Biochemist: The target is a STAS domain-containing protein from Promicromonosporaceae: MTGAAPRPCERETGMRQRGDVHVEQGGALWVMEGEIDNAVRERREAQLRDAAAGRRITVDLTRVTFMDSGGLRLLYHAAEHSPEPPVLRGVPHHVAERLDVAGATTMFVVVPRESSQG

The starting antibody Fv, with heavy (HC) and light (LC) chains each numbered sequentially, is: VH: EVQLVESGGGVVQPGRSLRLSCAASGFKYDIYHPHWVRQAPGKGLEWVAVIGYFSGDKYYADSVKGRFTISRDNSKSTLYLQMNNLRAEDTAVYYCARQPLRLPDEPEPSNNAFQYWGQGTLVTVSS VL: QSVLTQPPSVSAAPGQKVTISCSGSSSEFGRYYFSWYQQLPGTAPKLLIYDNNKRSSGIPDRFSGSKSGTSATLGITGLQTGDEADYYCGTYDYTANQFVFGGGTKLTVL

Predicted complex (target, then binder):
């Protein structure tokens, strides 16, 4: 908390968790966390596009709290630049629903989120 | 049944423009990576362009970059190719083709293969 | 620019076997999946083989595909006069973000 008081709107809805994506395993594993939106896409798109070129990608969504159309575009890049369907691991219910509504679920191997992890 | 139908071909003079359309029908969802592929008379297949269905990213063959623009209207299930500054070398039958996006658990082609093709539309560029 | 090279033509008698090669110019093609297309005279291309060696729906098992290194091979056994066509290999070049077709092979069934 850097300020004395949050703005009234932010206080009632809570602060949005800043999202990010980092790349592991030489580019084959993308670990996403927090709110994955257009700000994340603009910040990471070029790096993630290069990492995906010609590789089968696994995306870990276990720590994702929110994803909108900006976040979905990152997943679409993975699918479009992968010779095999990417694996989506730890997919939150709301992300699975957005994929279903978009008709995009079949582009991926979807592994649902478990309720706990050891 | 599933069908891709190209239209908009014709005879034009060099330097002019032409817009091709490809209408898709019979698909439950209009979810595919659509491409343009062309074939000059008596020659082989030449890939021209792709647009990502979800991303909207566009990629082109070097021979058409800066002159051709691929686009689509998802509400009309239609793919377009805007061809500007046409040259004699652009004379060809233009096919639309699609990579299937459905059912990794079915024996369907991967993202790297063209399962569906239209019958083509002829573009002739001559003076 | 990446290139896929095919022989311009091959021929064989009905009932025999033929193979059609497709050689990639770049070592990157060792990681990529190849597809094969048949084009009968006056028609659109038809997918025969995808993912190097998988037959498309409705393609008889006398058509086969394989890959070794940066080269792919289409095999056709029990040749029929209806197999007379042009055959193309293709692959997506992920470095260039472009699809590439081979130059094509005309199969004549004598």
């Amino acid at each position: 908390m850097t300020g004395a008081a949050p703005r009234p709107c932010e206080r009632e809805t809570g602060m949005r968790q800043r999202g990010d994506v980092h790349v592991e395993q030489g580019g084959a594993l993308w670990v996403m966390e927090g709110e994955i939106d257009n700000a994340v896409r603009e910040r990471r798109e070029a790096q993630l596009r290069d990492a995906a070129a010609g590789r089968r990608i696994t995306v870990d969504l276990t720590r994702v709290t929110f994803m909108d159309s900006g976040g979905l575009r990152l997943l679409y890049h993975a699918a479009e630049h992968s010779p095999e369907p990417p694996v989506l691991r730890g997919v939150p219910h709301h992300v699975a629903e957005r994929l279903d509504v978009a008709g995009a679920t079949t582009m991926f191997v979807v592994v649902p989120r478990e309720s706990s992890q050891g | 049944e599933v069908q891709l139908v190209e239209s908009g071909g014709g005879v034009v003079q060099p330097g002019r423009s032409l817009r091709l359309s490809c209408a898709a029908s019979g698909f439950k969802y209009d979810i595919y990576h659509p491409h343009w592929v062309r074939q000059a008379p008596g020659k082989g297949l030449e890939w021209v362009a792709v647009i990502g269905y979800f991303s909207g990213d566009k990629y082109y063959a070097d021979s058409v970059k800066g002159r051709f623009t691929i686009s689509r209207d998802n509400s009309k299930s239609t793919l377009y190719l805007q061809m500007n500054n046409l040259r004699a070398e652009d004379t060809a039958v233009y096919y639309c083709a699609r990579q299937p996006l459905r059912l990794p658990d079915e024996p369907e082609p991967s993202n790297n293969a063209f399962q569906y093709w239209g019958q083509g539309t002829l573009v002739t560029v001559s003076s | 620019q990446s290139v896929l090279t095919q022989p311009p033509s091959v021929s064989a008698a009905p009932g025999q076997k033929v193979t059609i090669s497709c050689s990639g110019s770049s070592s990157e093609f060792g990681r990529y999946y190849f597809s094969w297309y048949q084009q009968l005279p006056g028609t659109a291309p038809k997918l025969l083989i995808y993912d190097n060696n998988k037959r498309s729906s409705g393609i008889p098992d006398r058509f086969s595909g394989s890959k070794s290194g940066t080269s792919a091979t289409l095999g056709i056994t029990g040749l029929q006069t209806g197999d007379e066509a042009d055959y193309y290999c293709g692959t997506y070049d992920y470095t260039a973000n472009q699809f590439v077709f081979g130059g094509g092979t005309k199969l004549t069934v004598l």

Structural biologist: All structures and binding outcomes here are computed predictions, not measurements.

Biochemist: HC Y59V changes a CDR-H2 tyrosine with no reliably placed contacts. Is it an improvement or a regression?

Structural biologist: A predicted regression. Neither design docks convincingly, so contacts can't explain it.

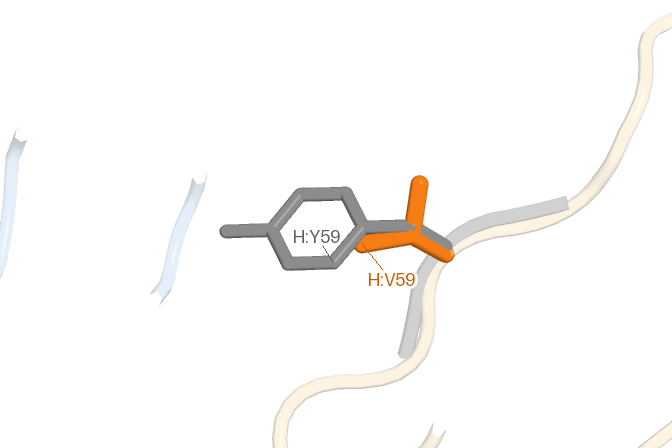
HC Y59V, old binder overlaid on the new pose, with the old side chain gray, the new orange, and no target residue (otherwise blue) close enough to draw. Each close-up shows one of several predicted models, with close polar atoms joined by dashes; the discussion ignores those that don't recur across predictions.

Biochemist: What happens with HC F54Y+S55Q+R102I, in CDR-H2 and CDR-H3, where the original contacts are also unknown?

Structural biologist: Predicted binding gets weaker. The pose stays uncertain, and no single mutation can be blamed.

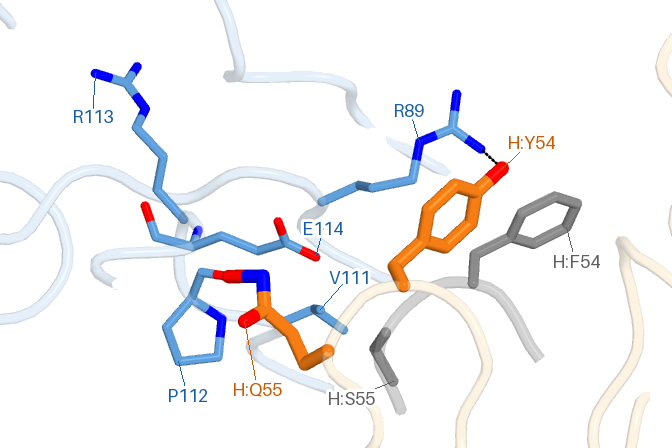
HC F54Y+S55Q, old binder overlaid on the new pose, near target Arg89, Val111, Pro112, Arg113 and Glu114.

Biochemist: Suppose we introduce HC L103I + LC Y94L, at CDR-H3 and CDR-L3 positions without established partners?

Structural biologist: Modelled binding decreases, again with no trustworthy pose to interpret.

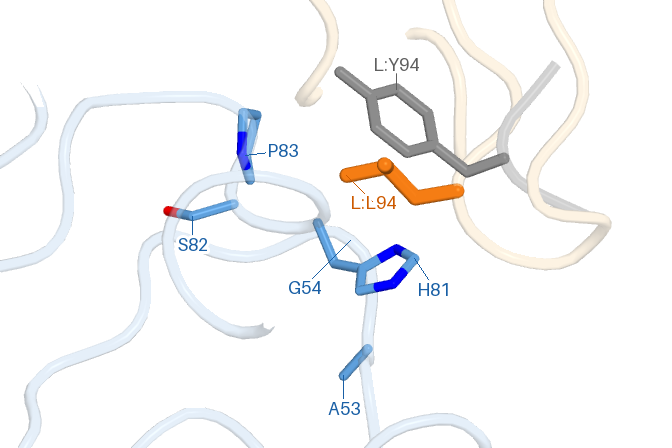
LC Y94L near target Ala53, Gly54, His81, Ser82 and Pro83.

Biochemist: Is LC Y94N, changing that tyrosine alone, better or worse?

Structural biologist: Worse, by prediction. Docking remains unresolved, and the starting design is still the baseline.

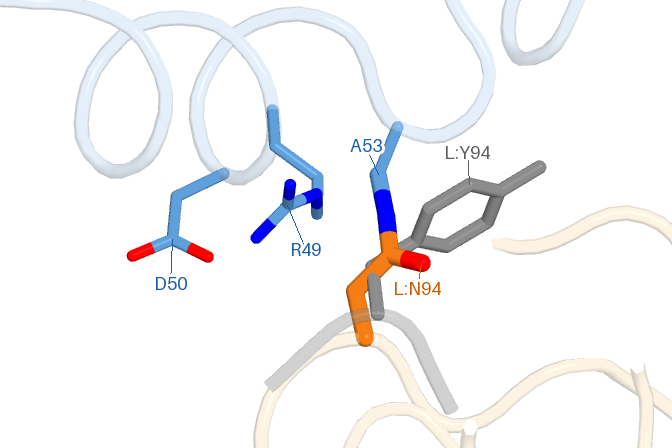
LC Y94N, old binder overlaid on the new pose, near target Arg49, Asp50 and Ala53.

Biochemist: What if we go with HC G52F, at a CDR-H2 glycine with no assignable contacts?

Structural biologist: Predicted binding improves greatly, making this the baseline. A well-defined pose appears, with HC Phe52 against target Glu80 and His81. The ring probably gives that helix a packing surface glycine cannot supply.

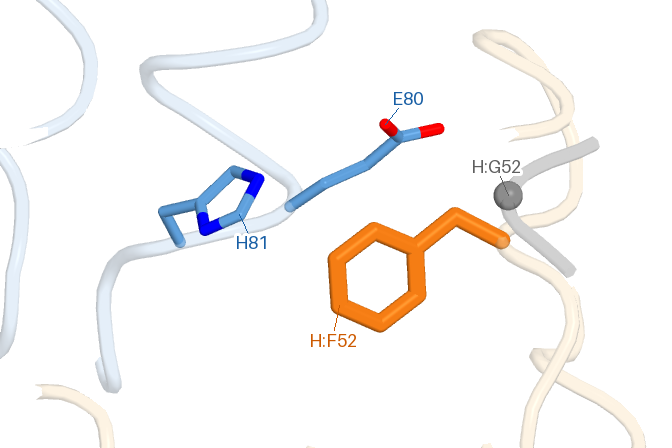
HC G52F beside target Glu80 and His81.

Biochemist: HC Arg102 rests against target Pro85. Suppose we introduce HC R102K?

Structural biologist: Expected binding stays put, so the baseline stands. The lysine forms a salt bridge with target Glu84. Elsewhere, LC Arg31 loses an unfavorable approach to target Arg55, and LC Tyr32 loses packing against target Gly54. These changes may cancel out.

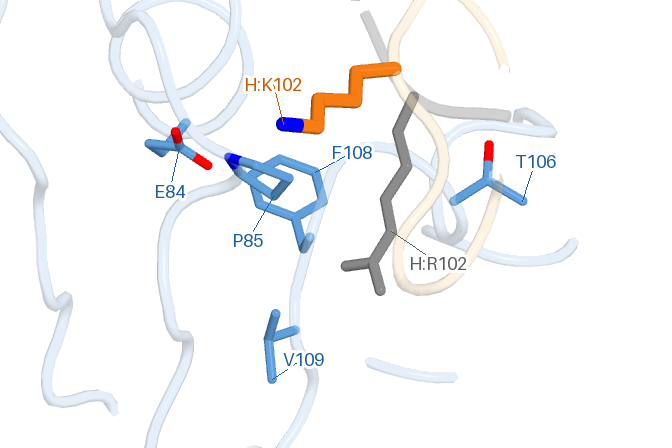
HC R102K with target Glu84, Pro85, Thr106, Phe108 and Val109.

Biochemist: HC Phe52 meets target Glu80 and His81, while LC Tyr94 lies against target Ala53, Gly54 and His81 through Pro83. Is HC F52H + LC Y94S an improvement or a regression?

Structural biologist: A large predicted regression, and the pose becomes unreliable. Smaller, more polar side chains probably sacrifice packing, though their effects can't be separated.

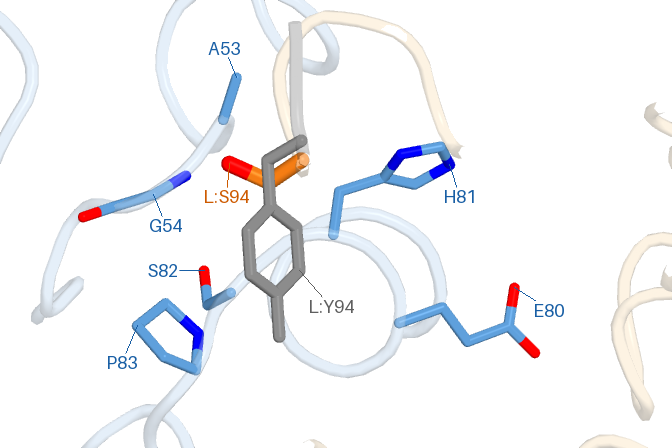
LC Y94S, overlaid on the earlier design's pose, with target Ala53, Gly54 and Glu80 through Pro83.

Biochemist: What happens with HC D57E+R102K+P104A? In CDR-H2, Asp57 pairs with target Arg73; in CDR-H3, Arg102 contacts target Pro85 and Pro104 grazes target Thr106.

Structural biologist: Modelled binding improves, and all three carry forward. HC Glu57 switches the salt bridge to target Arg49 and hydrogen-bonds to His77 and His81, despite nearing the negative Glu80. HC Lys102 pairs with target Glu84 while contacting Pro85. HC Ala104 nestles against target Pro85, Phe108 and Val109, with a backbone-to-backbone hydrogen bond to Thr106. Since R102K alone is neutral, glutamate's reach or alanine's backbone NH, which proline lacks, may matter more.

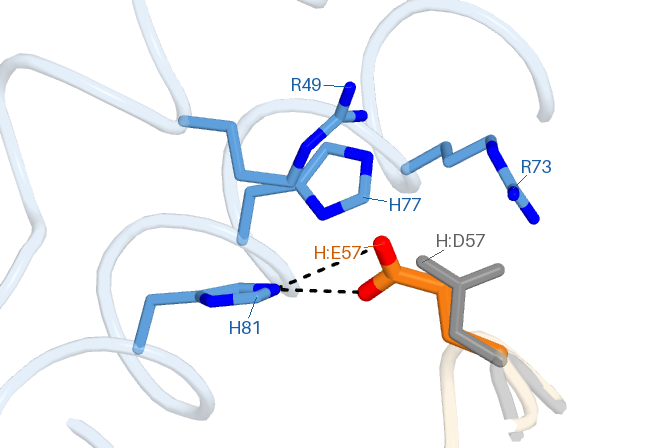
HC D57E among target Arg49, Arg73, His77 and His81.

Biochemist: Suppose we introduce LC Y32R, where the CDR-L1 tyrosine only brushes target Gly54?

Structural biologist: Computed binding decreases. The arginine finds no stable partner, LC Tyr94 loses packing against target His81 and Ser82, and LC Asn97 loses its hydrogen bond to that histidine. LC Tyr32 may therefore help position CDR-L3.

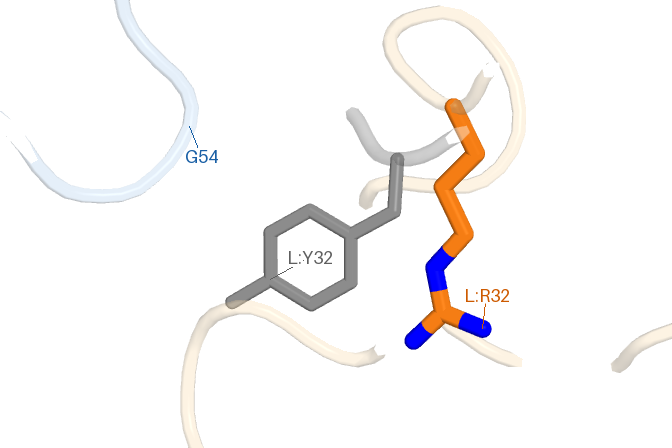
LC Y32R near target Gly54.

Biochemist: HC Phe54 sits against target Tyr76, Gly103, Ala104 and Met107, its backbone bonding to Glu80. HC Glu57 engages target Arg49, His77 and His81. Is HC F54V+E57N better or worse than the baseline?

Structural biologist: Far worse in the prediction, with no dependable pose. Valine may underfill the hydrophobic patch, and asparagine is shorter than glutamate and uncharged. Either could be responsible.

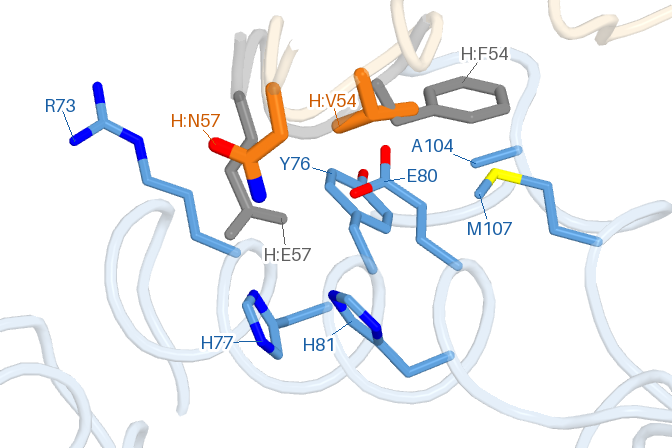
HC F54V+E57N with target Arg73, Tyr76, His77, Glu80, His81, Ala104 and Met107.

Biochemist: What happens with HC F52V+A104F + LC Y94L? Both existing aromatics contact target His81 and its neighbors, while HC Ala104 meets target Pro85, Phe108 and Val109.

Structural biologist: Predicted binding gets much weaker, and docking becomes uncertain. Lost aromatic packing or crowding at HC position 104 could explain it.

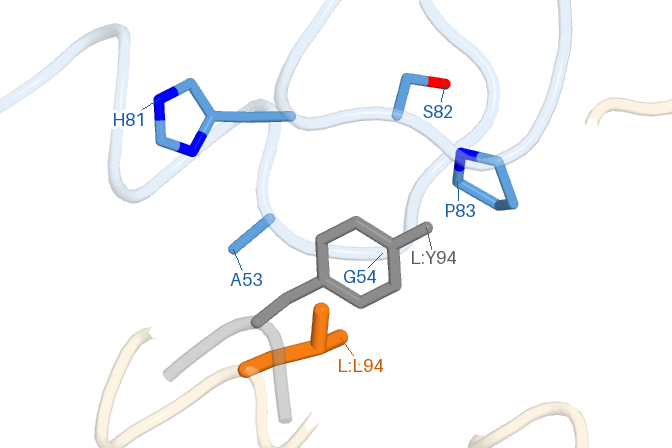
LC Y94L, overlaid on the earlier design's pose, with target Ala53, Gly54 and His81 through Pro83.

Biochemist: HC Ile31 in CDR-H1 skims target Gly103 and Thr106. Say we introduce HC I31H?

Structural biologist: Expected binding is roughly unchanged, so isoleucine stays. Histidine only grazes target Gly103, suggesting a peripheral position.

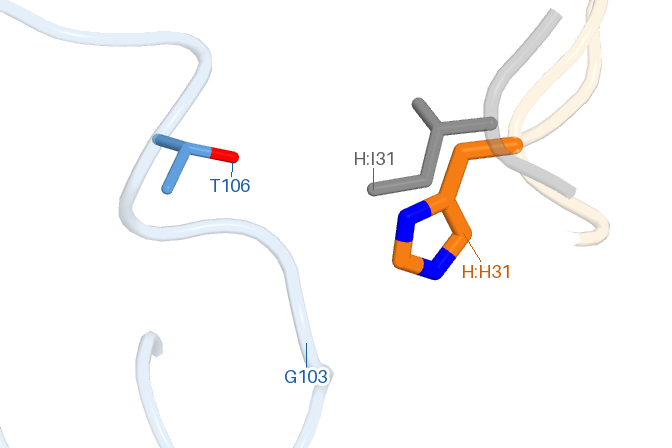
HC I31H near target Gly103 and Thr106.

Biochemist: HC Ser55 hydrogen-bonds to target Arg73 and Glu80, and HC Asp105 lightly touches target Thr106. Is HC S55T+D105N an improvement or a regression?

Structural biologist: A predicted improvement, and the new baseline. HC Thr55 keeps those bonds and adds packing against target Tyr76 and His77, while the HC Tyr53 backbone gains a hydrogen bond to target Glu80. HC Asn105 makes no lasting contact. Threonine's extra methyl plausibly helps, but removing aspartate's charge could too.

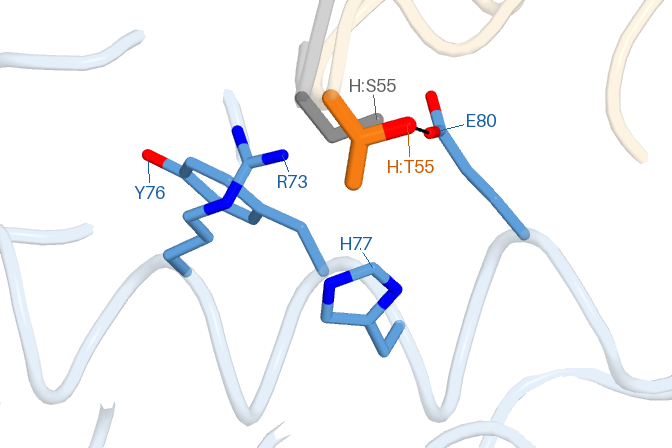
HC S55T with target Arg73, Tyr76, His77 and Glu80.

Biochemist: HC Glu57 now packs against and hydrogen-bonds to target His77 and His81, still near Glu80. What happens with HC E57T?

Structural biologist: Modelled binding weakens. Threonine scarcely reaches target Arg73 and His77. HC Thr55 gains packing and HC Tyr59 bonds to target His81, but the hydrogen bonds from HC Tyr53 and LC Asn97 disappear. Reaching both histidines apparently outweighs glutamate's charge repulsion.

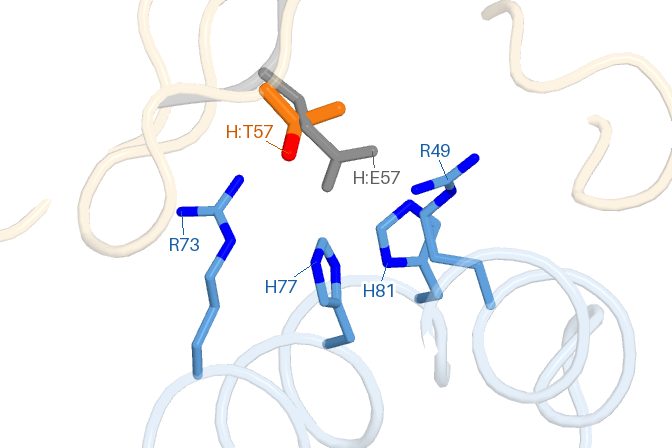
HC E57T with target Arg49, Arg73, His77 and His81.

Biochemist: Which variant is best overall?

Structural biologist: HC G52F+S55T+D57E+R102K+P104A+D105N, with LC unchanged, is predicted to bind far better than the start: VH: EVQLVESGGGVVQPGRSLRLSCAASGFKYDIYHPHWVRQAPGKGLEWVAVIFYFTGEKYYADSVKGRFTISRDNSKSTLYLQMNNLRAEDTAVYYCARQPLKLANEPEPSNNAFQYWGQGTLVTVSS VL: QSVLTQPPSVSAAPGQKVTISCSGSSSEFGRYYFSWYQQLPGTAPKLLIYDNNKRSSGIPDRFSGSKSGTSATLGITGLQTGDEADYYCGTYDYTANQFVFGGGTKLTVL

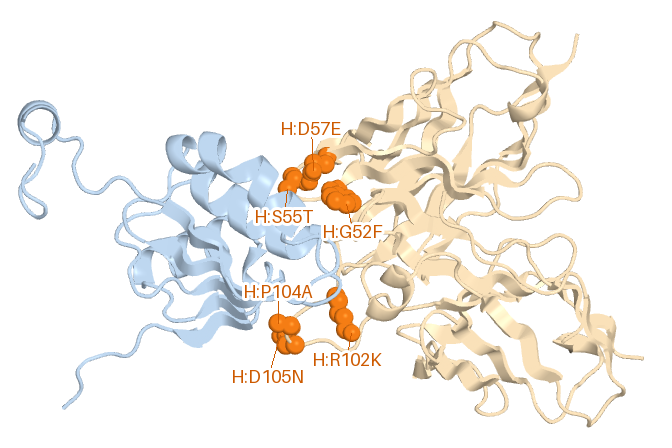
The final complex, target pale blue and binder pale orange, with side chains that differ from the start as orange spheres.

Biochemist: What does this target want from a binder?

Structural biologist: The predictions favor CDR-H2 covering the target helix from Arg73 to His81. That means aromatics at HC 52 and 54, a small hydroxyl-bearing residue like threonine at HC 55, and a long hydrogen-bonding glutamate at HC 57. Only HC Phe52 has its gain isolated by a single mutation.

In CDR-H3, they favor HC Lys102 beside target Glu84, hydrophobic HC Leu101 and Leu103 against target Met107, and small HC Ala104, free to bond with the target backbone. LC Tyr94 spans target Ala53, Gly54 and His81 through Pro83, perhaps supported by LC Tyr32.

They disfavor shortening HC Glu57 or putting arginine at LC 32. Variants that shrink HC Phe52, HC Phe54 or LC Tyr94 also fare worse, though that evidence comes mostly from combined mutations.